Reshaping a nanobody against PTS sorbitol transporter subunit IIA

The target was subunit IIA of a PTS sorbitol transporter from Actinomycetes. Its site brought together helices, strands and loops, with acidic residues lying beside a largely hydrophobic surface.

Target sequence: MAVYYESTILRAGEEAPDMLDGGVVILYADPIPDALESVSVVHSPAGAPEREVRVGDVFRLGEEEVELIAVGDRAHENLKTLGHIVVYVNPEEGTQLLPGAVHGRGTVSLPSAGAKLSLSGQP

Starting nanobody: EVQLVESGGGLVQAGGSLRLSCAASGFTFSGQIFGWYRQAPGKQRVVVASISPKGHTSYPDSVKGRFTISRDNAKNTVYLQMNSLKPEDTAVYYCAKISIESGLADHWGQGTQVTVSS

Modelled complex:
């Protein structure tokens, strides 16, 4: 397992905890569209992802981990260009995979400012 | 099928008020982000208000203090209260559902014309 994307949490919108309770983590780097500010976790990437996002990769948010089970066809490009990715954690069977989203199994909790996030997987 | 239907547009004198409504159907209304956009002749469509699932609102400086977006989850309806209208507010106004996966509007209404005369 090698880390290919790292970032630092800057802030979380007021409604990000409600989204997380519903199993949705919305990540976006600055500048974030105003309409998404309240529902998102805003972060500052250390750099672009070194490779594409793949099924089987591990998303880490603070101390919690999510294993990716599906990857939308816009997820990598959105992450690369905008720092934007939507993680659906433990979605119900039959939940549609949207282009900018990934589905995963694991746990999430609201991170503090200064906490880290990462993506890792086989090289 | 997702549908958004705007109403309430019209002709109004400068300084006047209008209230726009947007009836939504074909999807679960709660949990969605909505916005009002406008497009003046020859201009790009721009956001003038947005509202989060729990009612957090955002406005550009050009309308802040004059426009108020609201939602009624029981009626699946989004509103835009426009006060102190100016000729510069003349545009077609669109209701939109804003995608969390793109940050862009992914469904639009047909638009309602607002014309503010001096």

Every structure and outcome here was predicted, and none rests on a measurement. Residues are numbered sequentially along each chain, not by an antibody scheme.

In the starting model, the binder's CDR2 faced target E15, D18, A35 and S38, while CDR3 ran from target A35, L36 and I26 across H84 to V86 and Y88. Each trial mutated the best design so far, called the parent.

Trial 1 combined H56→Q and E101→H. Binder H56 had rested on target S38, while E101 lay against target V86, L98 and G100 and hydrogen-bonded to Y88. In this binder, the pair reduced predicted binding. Q56 added a hydrogen bond to target E14, and H101 kept the Y88 bond but left G100. Histidine may have fitted that niche less well, though neither mutation was tested alone.

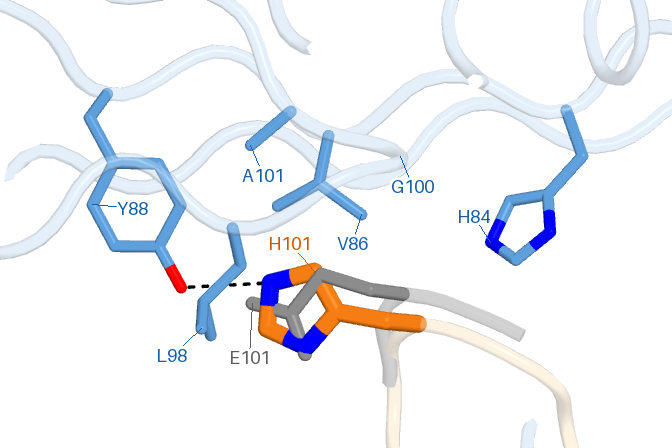
E101→H near target V86, Y88 and L98, with the old side chain gray, the new one orange and target residues blue. In every panel, a dashed line is a polar contact in that particular model; the text follows the consensus of the predictions, so the two can differ.

Trial 2 introduced S50→N, P53→A, I100→E and G103→Y. Binder S50 had touched target A35, and I100 sat on target I26 and L36 with a backbone hydrogen bond to H84; the other two made only glancing contacts. The complex was predicted to hold far less tightly than the parent's, and no reliable pose emerged. Burying a carboxylate among hydrophobic residues was one plausible cause.

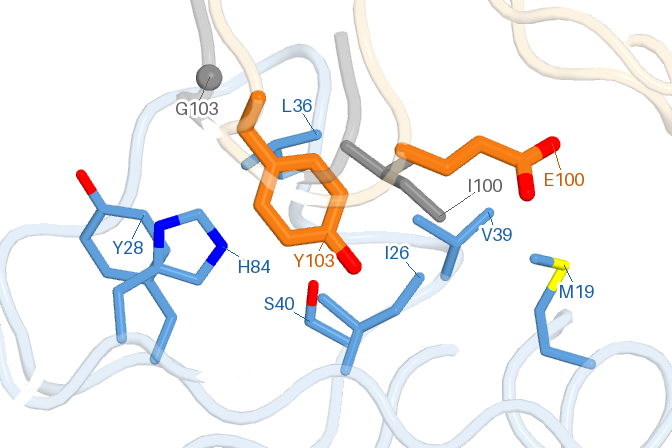
G103→Y and I100→E, laid onto the parent's pose, near target I26, Y28, L36 and H84.

Trial 3 paired K54→L with H56→S. Binder K54 had formed a salt bridge with target D18 and a backbone hydrogen bond to E15, while H56 leaned on target S38. The computed result was a loss in affinity. S56 hydrogen-bonded to target E14 and E15, but L54 could only rest against D18, and binder E101 slipped off target V86. Removing a positive charge beside acidic residues may have outweighed the new bonds.

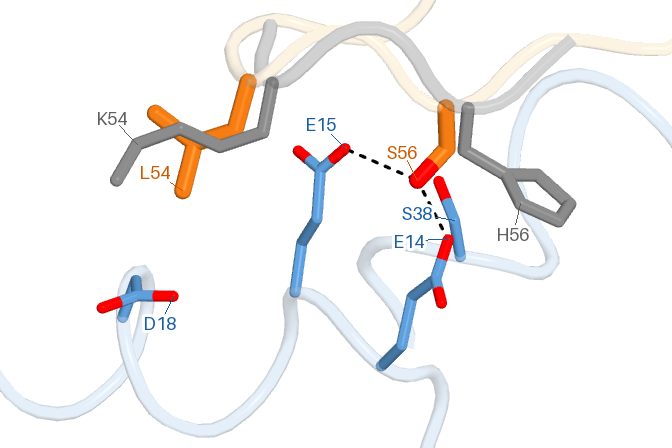
H56→S and K54→L beside target E14, E15, D18 and S38.

Trial 4 made the single mutation S52→Y, replacing a CDR2 serine that hydrogen-bonded to target E15. The modelled variant looked like a far worse binder than the parent and could not be placed with confidence. There was probably no room for an aromatic ring between the loop and the target.

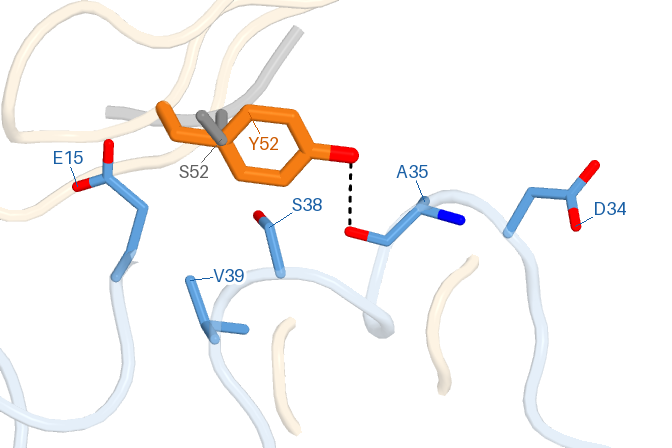
S52→Y with target E15, A35, S38 and V39.

Trial 5 joined S52→R to S102→T, changing that same serine and a CDR3 serine that grazed target Y28 and H84. Together they sharply reduced predicted binding, leaving no dependable pose. Arginine might seem a natural partner for target E15, but its bulk probably mattered more than its charge.

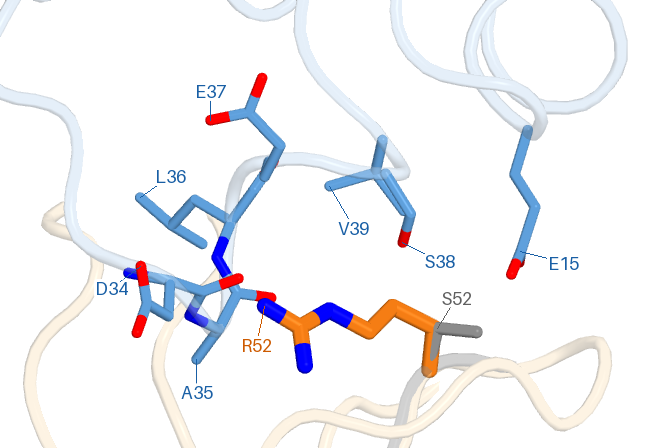
S52→R, laid onto the parent's pose, near target E15, S38 and V39.

Trial 6 brought I33→W and S58→N. Binder I33, in CDR1, had skimmed target A35, L36 and V39, and S58 only just reached target D34. The complex was expected to be much weaker than the parent's, and its geometry was uncertain. Tryptophan may have crowded the target helix, although its effect could not be separated from the asparagine's.

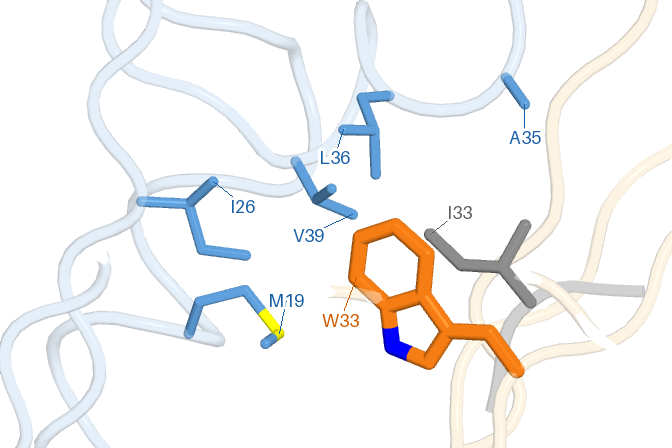
I33→W facing target A35, L36 and V39.

Trial 7 tested H56→N alone, at the CDR2 position resting on target S38. Predicted affinity was essentially unchanged, so the parent stayed. N56 kept that contact and hydrogen-bonded to target E14 and E15. Such bonds may have done little more than replace bonds to water.

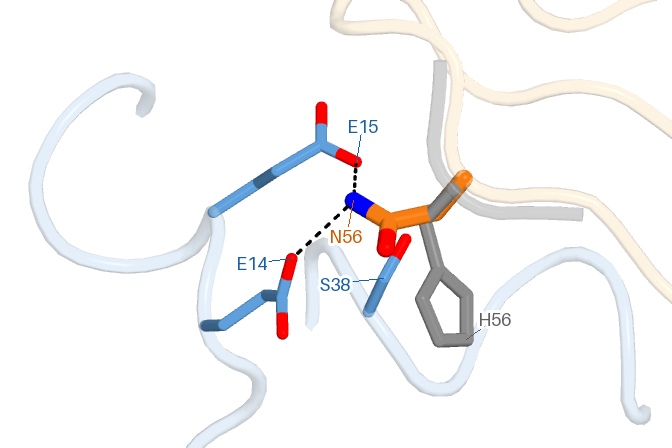
H56→N beside target E14, E15 and S38.

Trial 8 made G103→I, where the binder's glycine had scarcely met target L36 and H84. In the model, this looked like a worse binder than the parent. I103 reached target Y28, P33 and L36, but binder I98 came away from target A35. A bulky, β-branched residue may have strained CDR3 more than its hydrophobic contacts repaid.

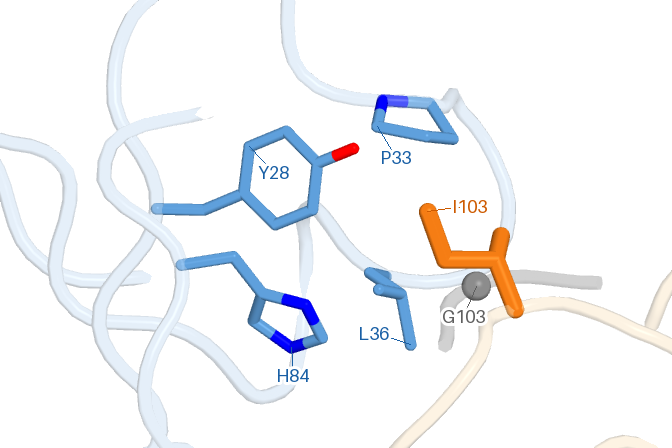
G103→I with target Y28, P33, L36 and H84.

Trial 9 combined S50→Y, P53→F, S58→K and S102→T. Binder S50 had rested on target A35, P53 brushed target E15 and V39, and the other two serines were peripheral. The set greatly reduced computed binding. Yet F53 lay against target D18, M19 and V39, Y50 against target D34 and A35, and K58 formed a salt bridge with D34. Binder I98 lost target A35, but the contacts hardly explained so large a drop.

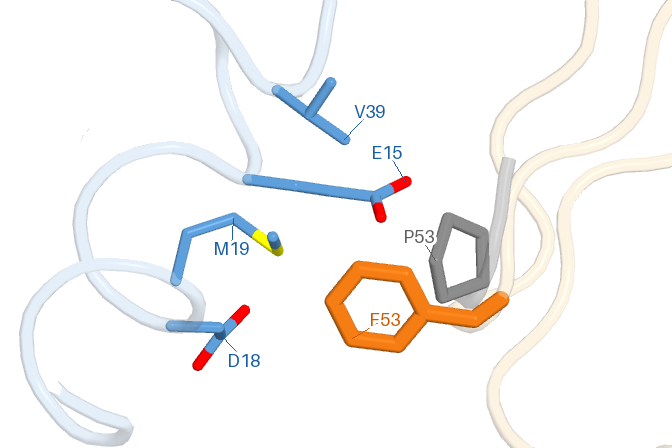
P53→F near target E15, D18, M19 and V39.

Trial 10 made S52→A, removing the binder hydroxyl at the position that hydrogen-bonded to target E15. This complex was predicted to hold more tightly than the parent's, and the variant became the new parent. A52 itself made little contact, but binder G55 and H56 gained backbone hydrogen bonds to target E15, while K54 traded its salt bridge with target D18 for simple packing. The smaller side chain probably let the loop settle around E15, consistent with the behaviour of tyrosine and arginine here.

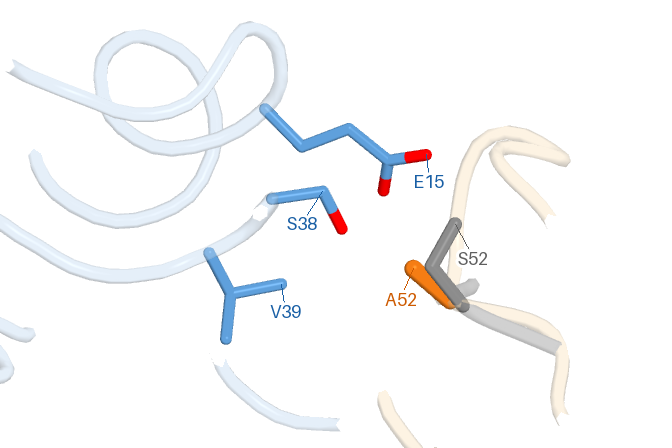
S52→A with target E15, S38 and V39.

Trial 11 tried K54→R on the A52 parent, whose lysine lay against target E15 and D18. The calculation showed no appreciable change in affinity, and lysine was kept. R54 retained the backbone bond to E15 and restored the D18 salt bridge, suggesting that this ion pair was worth little in this setting.

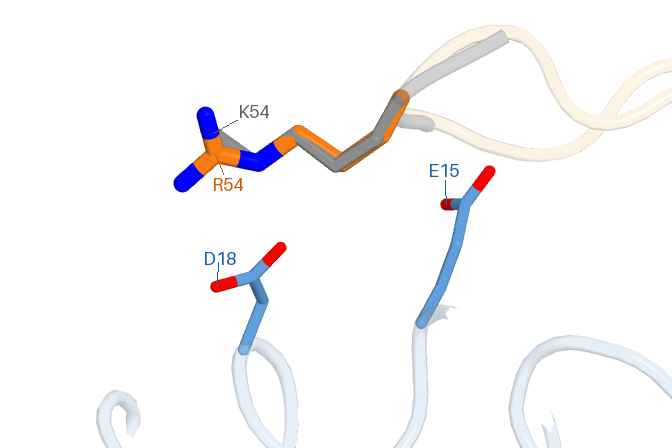
K54→R beside target E15 and D18.

Trial 12 paired P53→H with I100→F. Binder P53 had lightly touched target E15, M19 and V39, while I100 sat on target I26 and L36. The predicted variant looked like a much poorer binder than the parent. H53 hydrogen-bonded to target E15 as binder H56 lost a bond to it, and F100 spread over target M19, V24, I26 and V86. Losing proline's rigidity or wedging in a phenyl ring could each have been responsible.

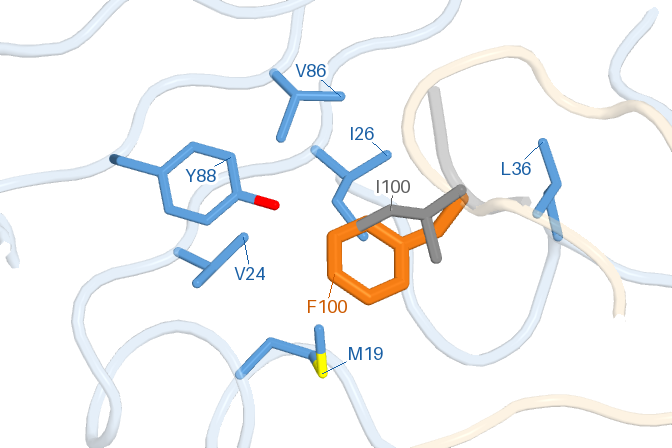
I100→F among target M19, V24, I26 and V86.

Trial 13 introduced A52→L, S58→D, I100→E and G103→A. Of these binder residues, only I100 had been closely engaged, with target I26, L36 and H84. The mutations severely reduced predicted binding and gave no trustworthy pose. Likely liabilities included bulk at binder position 52, an acid near target D34 and another acid on the hydrophobic patch.

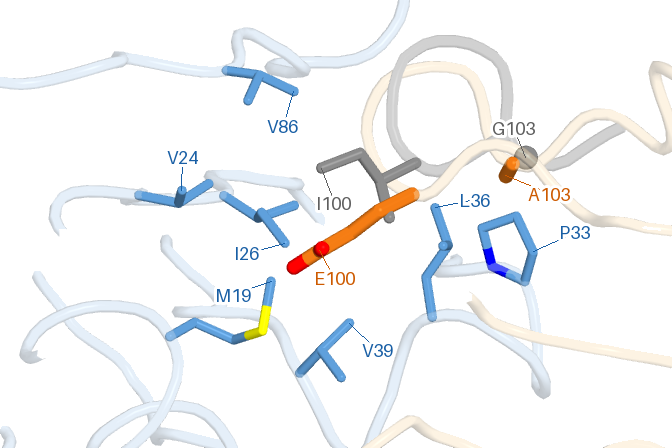
I100→E and G103→A, laid onto the parent's pose, near target I26, P33 and L36.

Trial 14 combined H56→N and I100→L. In this parent, H56 hydrogen-bonded to target E14 and E15 and touched S38, while I100 still covered target I26 and L36. The modelled complex held more tightly than the parent's, and both mutations were carried forward. N56 bonded to both glutamates; L100 kept target I26 and the backbone bond to H84 but left L36. Since asparagine had been neutral earlier, leucine's shape may have helped, though that earlier test used a different parent.

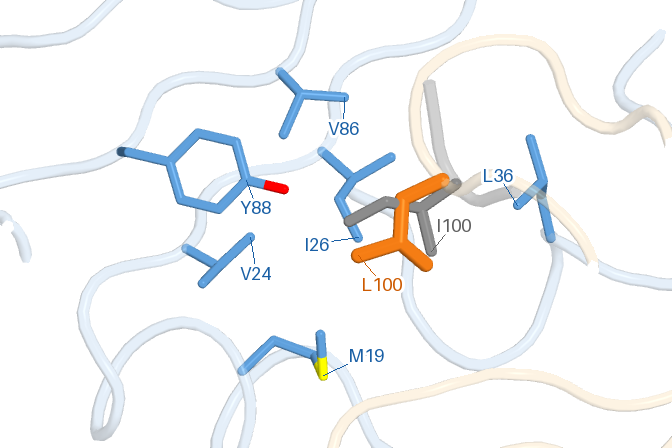
I100→L among target V24, I26, L36 and V86.

Trial 15 made I33→V, P53→Q, S58→R and S102→R. Binder I33 now rested on target A35 and V39, whereas the other three made only slight contact. The outcome was a large loss in computed affinity. R58 formed a salt bridge with target D34 and Q53 reached target E15 and M19, but V33 drew back from the helix. Thinner hydrophobic packing and the missing proline may have cost more than the ion pair supplied.

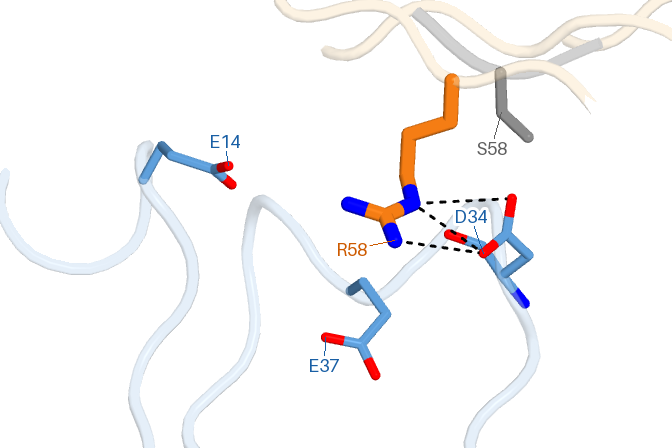
S58→R near target E14, D34 and E37.

Trial 16 brought A52→E, G55→D, L100→I and S102→L. Binder A52 had grazed target E15, to which G55 made a backbone bond; L100 sat on target I26, and S102 skirted target H84. By prediction this looked like a far worse binder than the parent, with no convincing placement. The two new acids were probably repelled by target E14, E15 and D18, and may also have crowded CDR2.

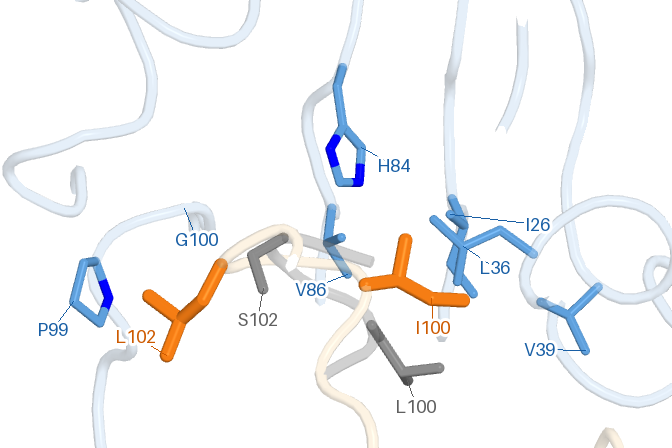
L100→I and S102→L, laid onto the parent's pose, near target I26, L36 and H84.

Trial 17 combined Q32→S, F34→M, N56→S and G103→A. Binder Q32 and F34 had made no persistent contact, N56 bonded to target E14 and E15, and G103 hovered by target L36 and H84. In this binder, the set boosted predicted binding, and all four were kept. S56 hydrogen-bonded to both glutamates and A103 settled on target P33 and L36, while S32 and M34 stayed off the interface. Binder I33 shifted from target V39 to L36, and I98 left target A35. A methyl at position 103 may have fitted where isoleucine was too large, but no single mutation could be credited.

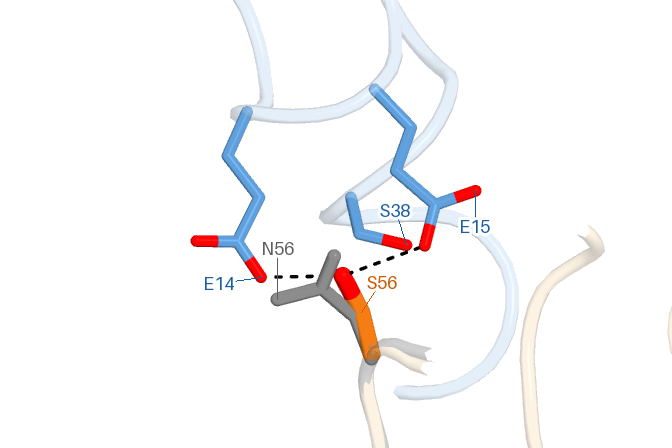
N56→S beside target E14, E15 and S38.

Trial 18 tested P53→K alone, at the binder proline that lightly met target E15, M19 and V39. The complex was predicted to hold far less tightly than the parent's. K53 made a backbone bond to target E15 and touched M19, while binder I33 exchanged target A35 for V39. Every variant lacking this proline had fared badly, which suggested that its job was to shape CDR2.

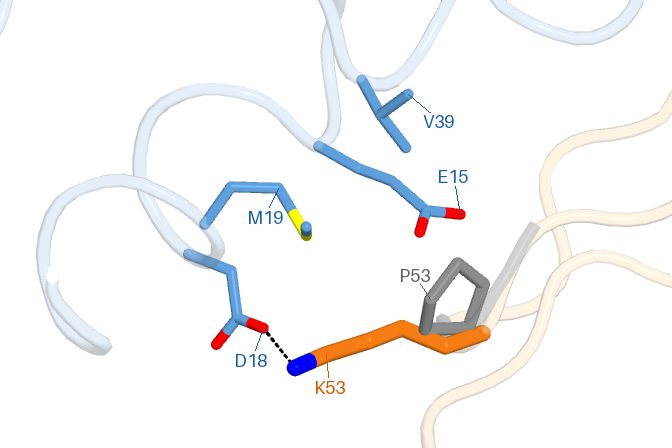
P53→K near target E15, D18, M19 and V39.

The best design came from trial 17 and differed from the start by Q32→S, F34→M, S52→A, H56→S, I100→L and G103→A. It was predicted to bind far better than the starting nanobody, with a confidently modelled interface.

Final sequence: EVQLVESGGGLVQAGGSLRLSCAASGFTFSGSIMGWYRQAPGKQRVVVASIAPKGSTSYPDSVKGRFTISRDNAKNTVYLQMNSLKPEDTAVYYCAKISLESALADHWGQGTQVTVSS

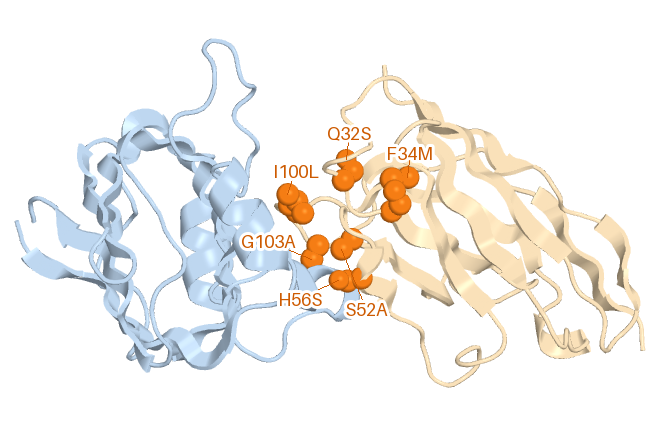
The whole final complex, with the target pale blue, the binder pale orange and side chains that differ from the start as orange spheres.

The predictions favored a compact CDR2 that held target E15 through backbone hydrogen bonds at binder positions 54 to 56. That meant alanine at 52, proline at 53, lysine or arginine at 54 beside target D18, the original glycine at 55, and a small polar residue at 56 to reach target E14. Along the neighbouring helix, binder I33 and S50 covered target A35. In CDR3, the preference was for an aliphatic residue at 100, leucine in the best design, on target I26 with a backbone bond to H84; the original glutamate at 101 bonded to target Y88; and a side chain no larger than alanine at 103, against target P33 and L36.

The clearest things to avoid were bulk at binder positions 52 and 103 and replacement of P53. Combined mutations also argued, less directly, against large rings at 33 or 100 and against acids facing the target's I26 patch or its acidic cluster. Extra contacts and salt bridges did not by themselves raise predicted affinity; the gains came with modest changes that appeared to refine the fit of the existing loops.